Biochemist: The target is Integron, from Aurantiacibacter gangjinensis: MLVAPGVAAHDPADAQPVMIGLDGPNLDACGGYGEVDPLDPDGDNFLAVRAAPTTRSSIMDRIHTGQGLLFCDVDGDWVGVVYRGEGQDDWDCGTNINLPEPREYHGPCRHGWVHGDYVTLLIG

The starting antibody Fv, with heavy (HC) and light (LC) chains each numbered sequentially, is: VH: QVQLQQPGAELVKPGASVKLSCKASGYTLIDHNMHWVKQRPGRGLEWIGRIKPHNGNTAYNEKFKSKATLQVDKPSSTAYMQLSSLTSEDSAVYYCARDNPDLGGALDYWGQGTTLTVSS VL: QAVVTQESALTTSPGETVTLTCRSSTGAITIADIVNWVQEKPDHLFTGLIGGDGSRVPGVPARFSGSLIGDKAALTITGGQTEDEAIYFCALKPNFQTVFGGGTKLTVL

The predicted pose of the binder on its target:
Amino acid sequence: MLVAPGVAAHDPADAQPVMIGLDGPNLDACGGYGEVDPLDPDGDNFLAVRAAPTTRSSIMDRIHTGQGLLFCDVDGDWVGVVYRGEGQDDWDCGTNINLPEPREYHGPCRHGWVHGDYVTLLIG
Amino acid sequence: QVQLQQPGAELVKPGASVKLSCKASGYTLIDHNMHWVKQRPGRGLEWIGRIKPHNGNTAYNEKFKSKATLQVDKPSSTAYMQLSSLTSEDSAVYYCARDNPDLGGALDYWGQGTTLTVSS
Amino acid sequence: QAVVTQESALTTSPGETVTLTCRSSTGAITIADIVNWVQEKPDHLFTGLIGGDGSRVPGVPARFSGSLIGDKAALTITGGQTEDEAIYFCALKPNFQTVFGGGTKLTVL
């Protein structure tokens, strides 16, 4: 059995948490829903989900055409997203609630930053 | 092999409109955003705008919002840019360029450009 | 509107390392900025070199690398070759826009 005691901090950009509840206490914690734009299904093409709103932060996940994304946060041209990964199709991400104040997302679903040029807002 | 095919030249009169084409082959048009770029001698490159071929969504350089209209024709895998109310300032080489999100955004393939001449 | 500035011309020799720079009128170029590099060869032959994450476009020789140096973006050609004689443009991607630099003419003698 492998034990992994190490620390993995390699680039100058720290992680930036995705905030939820930014639309106010009378609205859902993530106000928008969208999808990853079409990508070549036969290639290595992917959209990186990053730890911070910069192309120089760690890639946390690689997502593909049609991946549904909750749009929760914005930083410049970047969208902070919450989404269901593989095997999580029936998960409750905990974002269909009203929050009295904005807070960091710490729920069970995947989250991170994607560049807005490569996603399309569908609802919200 | 990715190719963006553009006509080599267009000659038009001031005040007219022109529609420049960019035919994509070697990949599926809707899988990549398409950018348009203007080049005049000694003036470098100017970004005109970008279109998302899958839904027609556009972003423009403010300088070109009243000048350029970006469109796509999915069945022919062709992107178009229409330039209106042409003046001598519109004489330039115009390129289409493909956006690749895998590289954190890159203009990886370019057409060879269309030389537009606006002359009386 | 940002103005992106590059050296107008640089000269190098085969085998030497040369660094081209790119700066913004609006402030330092930081890790928050997305920077691309493209090459123009005669006649109007444009190709992408370096993408926004700093990686090379497939097929670009390993001697090309992109980095941030101080408050500027940089393209380094390590061990330049005669075929590297070209015009090099950087591009910044602010506010869902793209802003090109003026281009650097690199001469290899």

Structural biologist: All the structures and binding outcomes we discuss are predicted, not measured.

Biochemist: The first round is HC R50L + LC F96N. HC Arg50 forms a salt bridge with target Asp117, and LC Phe96 rests against target Asp77, His115 and Gly116. Is the variant predicted to bind more tightly than the start?

Structural biologist: No, far less tightly in the prediction. No reliable pose emerges, so I can't separate losing the charge from losing the ring.

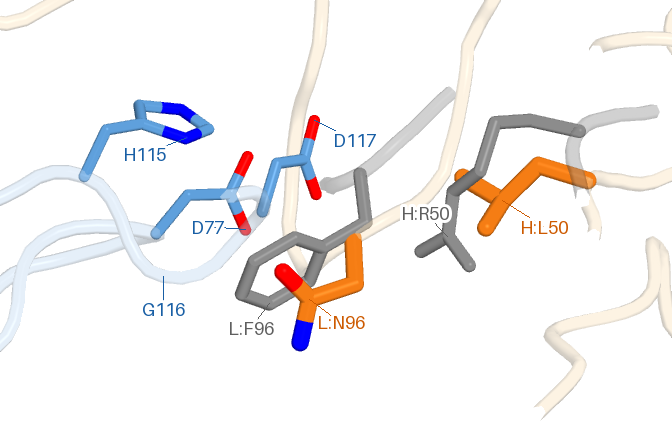
HC R50L + LC F96N near target Asp77, His115 and Asp117, with old side chains gray, new ones orange and target residues blue. Here and below, any dashes link polar atoms that lie close in one sampled model; a bond that most other predictions lack is treated as absent in the text.

Biochemist: HC R50Q + HC D99Y + LC F96W revisits both positions and replaces HC Asp99, which hydrogen-bonds to target Tyr118. What happens to computed affinity?

Structural biologist: Predicted affinity falls sharply, and the antibody's placement is uncertain. The two bulkier side chains may crowd the interface.

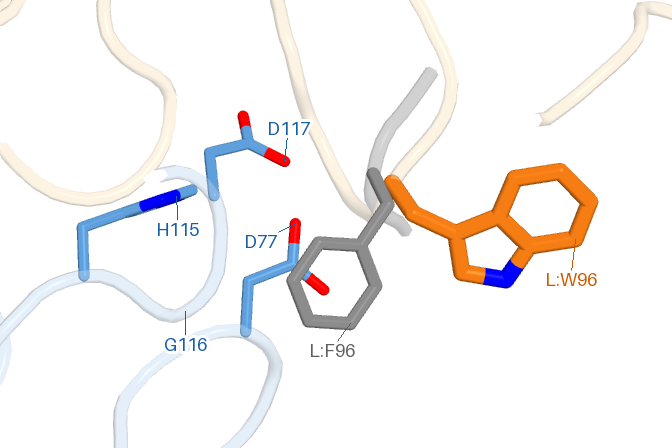
LC F96W, laid onto the earlier pose, beside target Asp77, His115, Gly116 and Asp117.

Biochemist: Is predicted binding worse or better with HC D102E + LC I31F + LC D53I? HC Asp102 hydrogen-bonds to the target backbone at Asn45 and Phe46, LC Ile31 contacts target Ala13, Thr54 and Arg56, and LC Asp53 grazes target Arg50 and Thr55.

Structural biologist: Much worse, as modelled. There is no dependable complex to show which replacement is responsible.

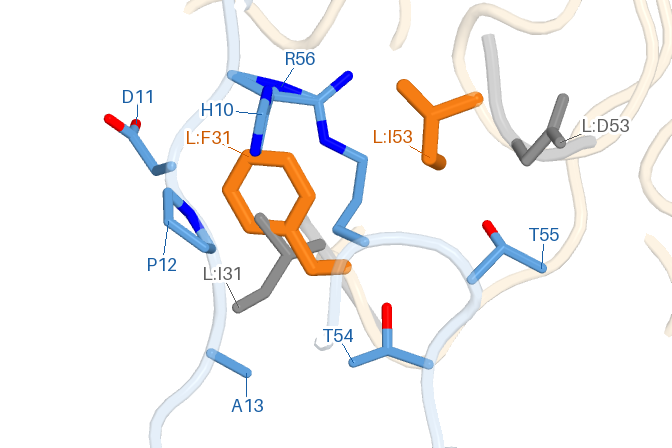
LC I31F + LC D53I near target Ala13, Thr54, Thr55 and Arg56.

Biochemist: Is HC K52H + LC P94H + LC F96Y expected to favour binding? Besides LC Phe96, it changes LC Pro94, which brushes target Asp77, and HC Lys52, which pairs with target Asp37 and bonds to the target backbone at Asp117 and Val119.

Structural biologist: It strongly disfavours predicted binding, leaving no trustworthy pose. Histidine, shorter and mostly neutral, probably can't replace that lysine, though the other changes may contribute.

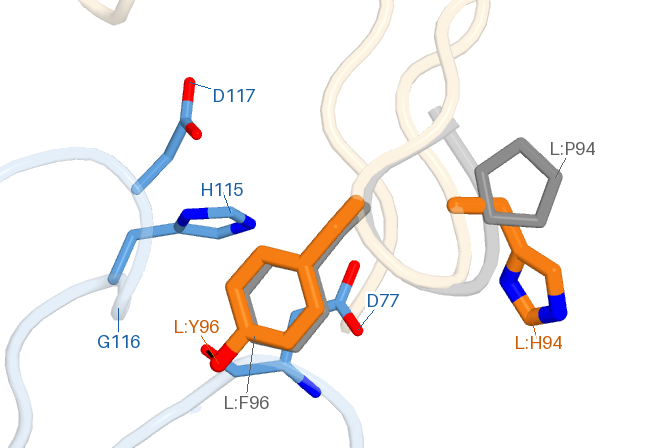
LC P94H + LC F96Y beside target Asp77, His115, Gly116 and Asp117.

Biochemist: Give me a call on HC D31Y + LC T30R + LC K93R: keep, cut or indifferent? HC Asp31 touches target Leu39 and Asp40, bonding to the latter's backbone. LC Thr30 has no steady partner, and LC Lys93 skims target Asp77, Asp117 and Tyr118.

Structural biologist: Keep; predicted binding improves, making this the running best. HC Tyr31 lies along target Pro38 to Pro41 and removes a negative charge beside target Asp40. LC Arg93 hydrogen-bonds to target Tyr118 and forms a salt bridge with target Asp117, while HC Arg50 loses its own. LC Arg30 only grazes target Asp75, so the other two seem likelier contributors, though neither is isolated.

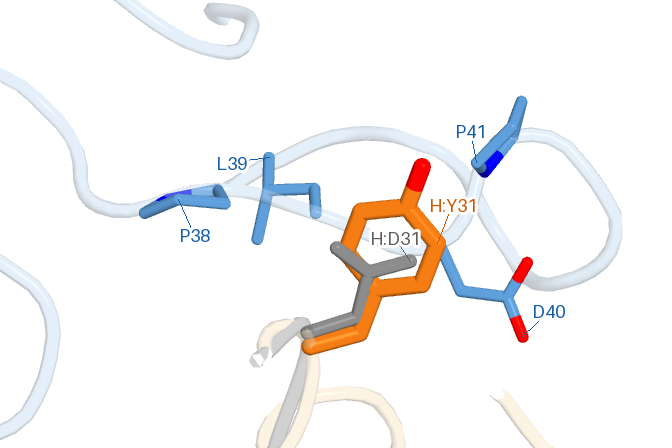
HC D31Y beside target Pro38, Leu39, Asp40 and Pro41.

Biochemist: Is modelled binding stronger or weaker with HC P101G + LC R30K + LC D53R? HC Pro101 sits against target Tyr118, while both LC residues make only glancing contact.

Structural biologist: Far weaker, by prediction. HC Gly101 scarcely reaches target Tyr118, LC Lys30 stays peripheral, and LC Arg53 meets target Thr55 but approaches target Arg50. Backbone bonds to target Thr54 and Thr55 disappear. Lost packing and charge repulsion could both matter.

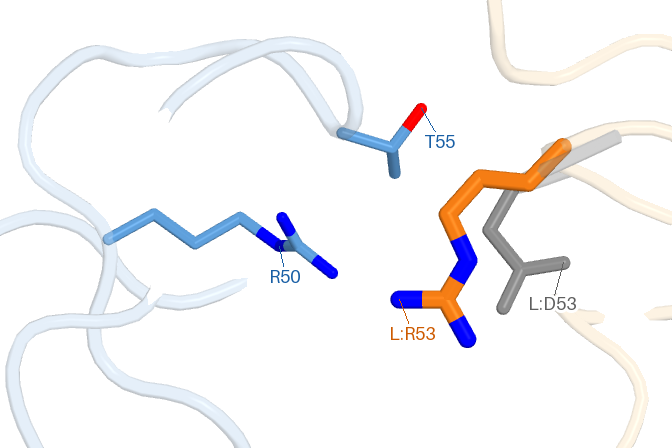
LC D53R near target Arg50 and Thr55.

Biochemist: Is the HC D102R + LC F96N variant predicted to bind more tightly than the running best? HC Asp102 now bonds to the backbone of target Asp44, despite their like charges, and LC Phe96 covers target Asp77 and Gly116.

Structural biologist: No, predicted binding is much looser. HC Arg102 gains a salt bridge with target Asp44, while LC Asn96 keeps a backbone bond to target Asp77 but loses the packing. The ring may be worth more than the new charge pair.

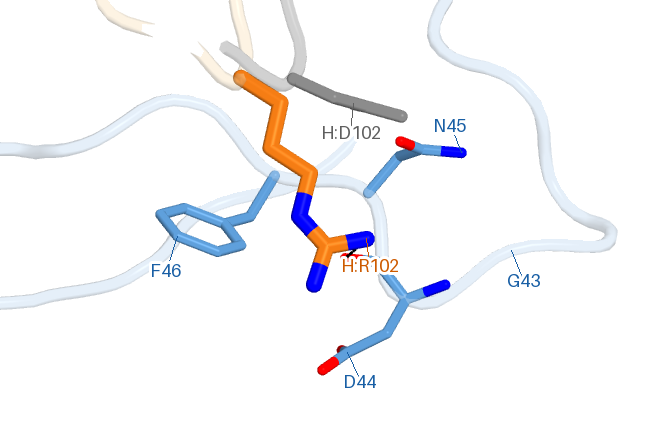
HC D102R beside target Gly43, Asp44, Asn45 and Phe46.

Biochemist: Tell me what HC K52E + LC D53S + LC F96Y does to predicted affinity. It replaces the lysine paired with target Asp37, the aspartate skimming target Thr55 and the ring on target Gly116.

Structural biologist: It greatly lowers computed affinity, with no convincing pose. Glutamate facing target Asp37 would plausibly be repelled, but that is inference.

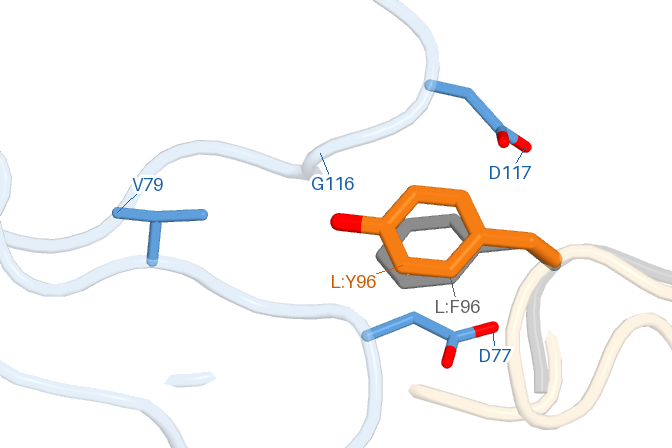
LC F96Y, laid onto the earlier pose, near target Asp77, Val79, Gly116 and Asp117.

Biochemist: Worse or better with HC P101Q + LC I34D? The proline contacts target Tyr118, and the isoleucine target His115.

Structural biologist: Neither; predicted binding is about unchanged, so the running best stays. HC Gln101 touches target Leu47 and Tyr118 and bonds to the backbone of target Phe46. LC Asp34 trades packing for a hydrogen bond to target His115. A gain and a loss might cancel.

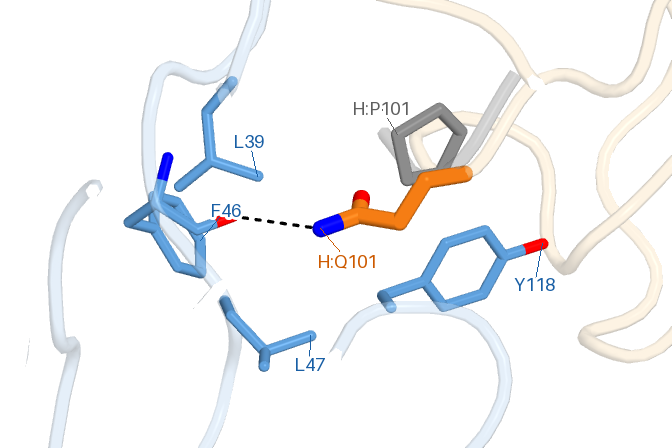
HC P101Q among target Leu39, Phe46, Leu47 and Tyr118.

Biochemist: Does HC P101Q + LC I31T favour or disfavour modelled binding? That is the same proline, plus the isoleucine lying against target Thr54 and Arg56.

Structural biologist: It favours predicted binding, and both replacements join the running best. HC Gln101 contacts target Leu39 and Tyr118 and again bonds to the target Phe46 backbone, which proline's side chain cannot do. That may help. LC Thr31 has no persistent contact, so contacts don't explain its part.

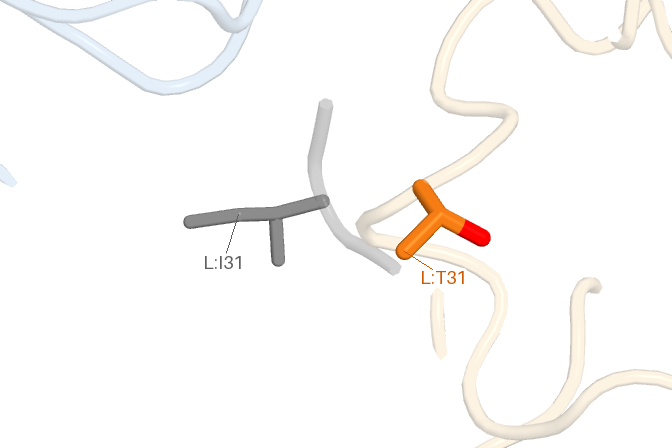
LC I31T, with the old binder laid onto the new pose and no target residue close enough to draw.

Biochemist: Keep, cut or indifferent for HC D99E + LC I34D? HC Asp99 bonds to target Tyr118 near target Asp117, and LC Ile34 still leans on target His115.

Structural biologist: Cut; modelled binding worsens. HC Glu99 preserves its contacts, and LC Asp34 bonds to target His115 but sits near target Asp77, probably repelling it. HC Gln101 also loses its hold on target Leu39 and Phe46.

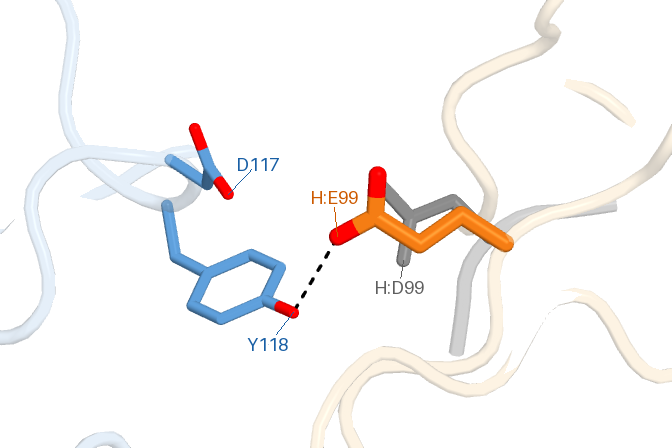
HC D99E beside target Asp117 and Tyr118.

Biochemist: Is computed binding stronger or weaker with HC N33Q + HC N100T? HC Asn33 bonds to the backbone of target Asp117, and HC Asn100 has no regular partner.

Structural biologist: Neither; the prediction is about equal, and neither replacement is kept. HC Gln33 retains the bond, and HC Thr100 just brushes target Tyr118, which loses its bond to LC Arg93. The longer amide seems tolerated here.

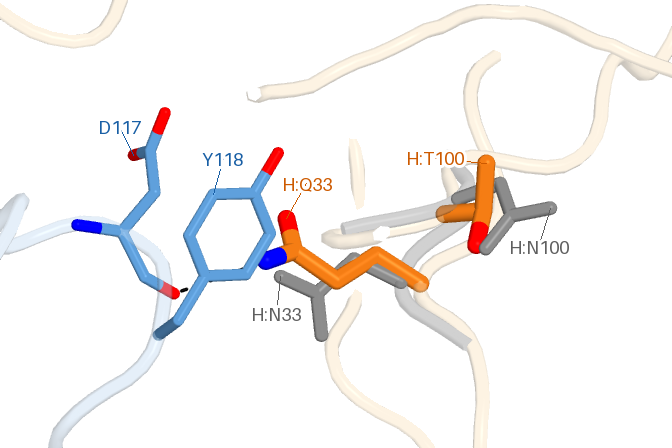
HC N33Q + HC N100T near target Asp117 and Tyr118.

Biochemist: Is HC G105R + LC N95K expected to tighten binding? HC Gly105 hardly reaches target Tyr118, and LC Asn95 bonds through its backbone to target Asp77.

Structural biologist: No, it is predicted to loosen it greatly. LC Lys95 keeps that bond, and HC Arg105 presses against target Asp117 and Tyr118. The pose shifts, breaking bonds to those two from HC Asn33, Lys52 and Asp99. There is probably too little room for arginine.

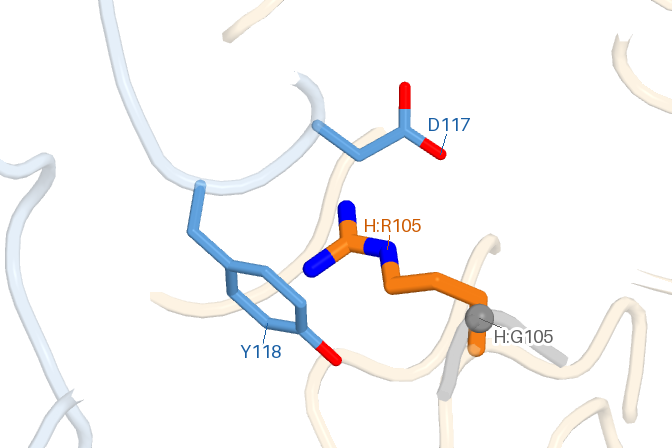
HC G105R beside target Asp117 and Tyr118.

Biochemist: What does HC N33Q + HC D99E do to modelled affinity? The original residues bond to target Asp117 and Tyr118, respectively.

Structural biologist: It lowers predicted affinity steeply. Both bonds survive, but HC His54 loses its bond to target Asp37, and HC Gln101 again releases target Leu39 and Phe46. Both rounds with HC Glu99 share that release, suggesting its extra length disturbs the loop.

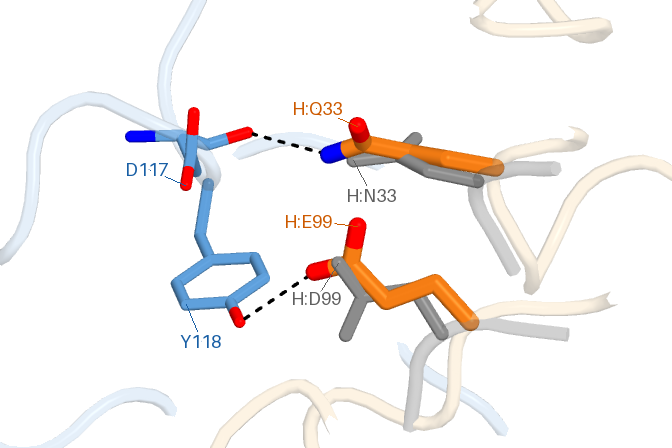
HC N33Q + HC D99E near target Asp117 and Tyr118.

Biochemist: Which design is best overall?

Structural biologist: The one carrying HC D31Y + HC P101Q + LC T30R + LC I31T + LC K93R. It has a confidently modelled interface and far better predicted binding than the start: VH: QVQLQQPGAELVKPGASVKLSCKASGYTLIYHNMHWVKQRPGRGLEWIGRIKPHNGNTAYNEKFKSKATLQVDKPSSTAYMQLSSLTSEDSAVYYCARDNQDLGGALDYWGQGTTLTVSS VL: QAVVTQESALTTSPGETVTLTCRSSTGAIRTADIVNWVQEKPDHLFTGLIGGDGSRVPGVPARFSGSLIGDKAALTITGGQTEDEAIYFCALRPNFQTVFGGGTKLTVL

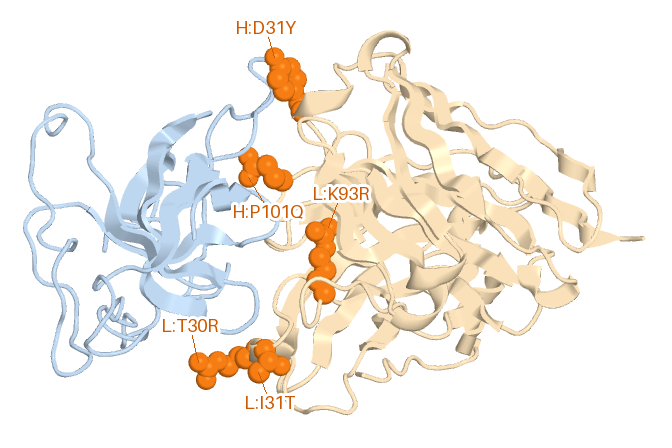
The final complex, with the target pale blue, the binder pale orange and side chains that differ from the start as orange spheres.

Biochemist: So what does this target want from a binder?

Structural biologist: The predictions favour well-placed positive charges on this acidic surface: HC Lys52 at target Asp37 and LC Arg93 at target Asp117. They favour packing from HC Tyr31 along target Pro38 to Pro41, LC Ile34 on target His115, and LC Phe96 on target Asp77 and Gly116. Every variant replacing that phenylalanine fares far worse, though always with other changes present. Hydrogen bonds come from HC Asn33, His54, Gln101 and the short acids HC Asp99 and Asp102.

The predictions argue against like charges facing target Asp37, Arg50 or Asp77, larger residues at HC 99, and bulk at HC Gly105. Extra positive charge alone is not enough; it apparently has to fit without disturbing the surrounding contacts.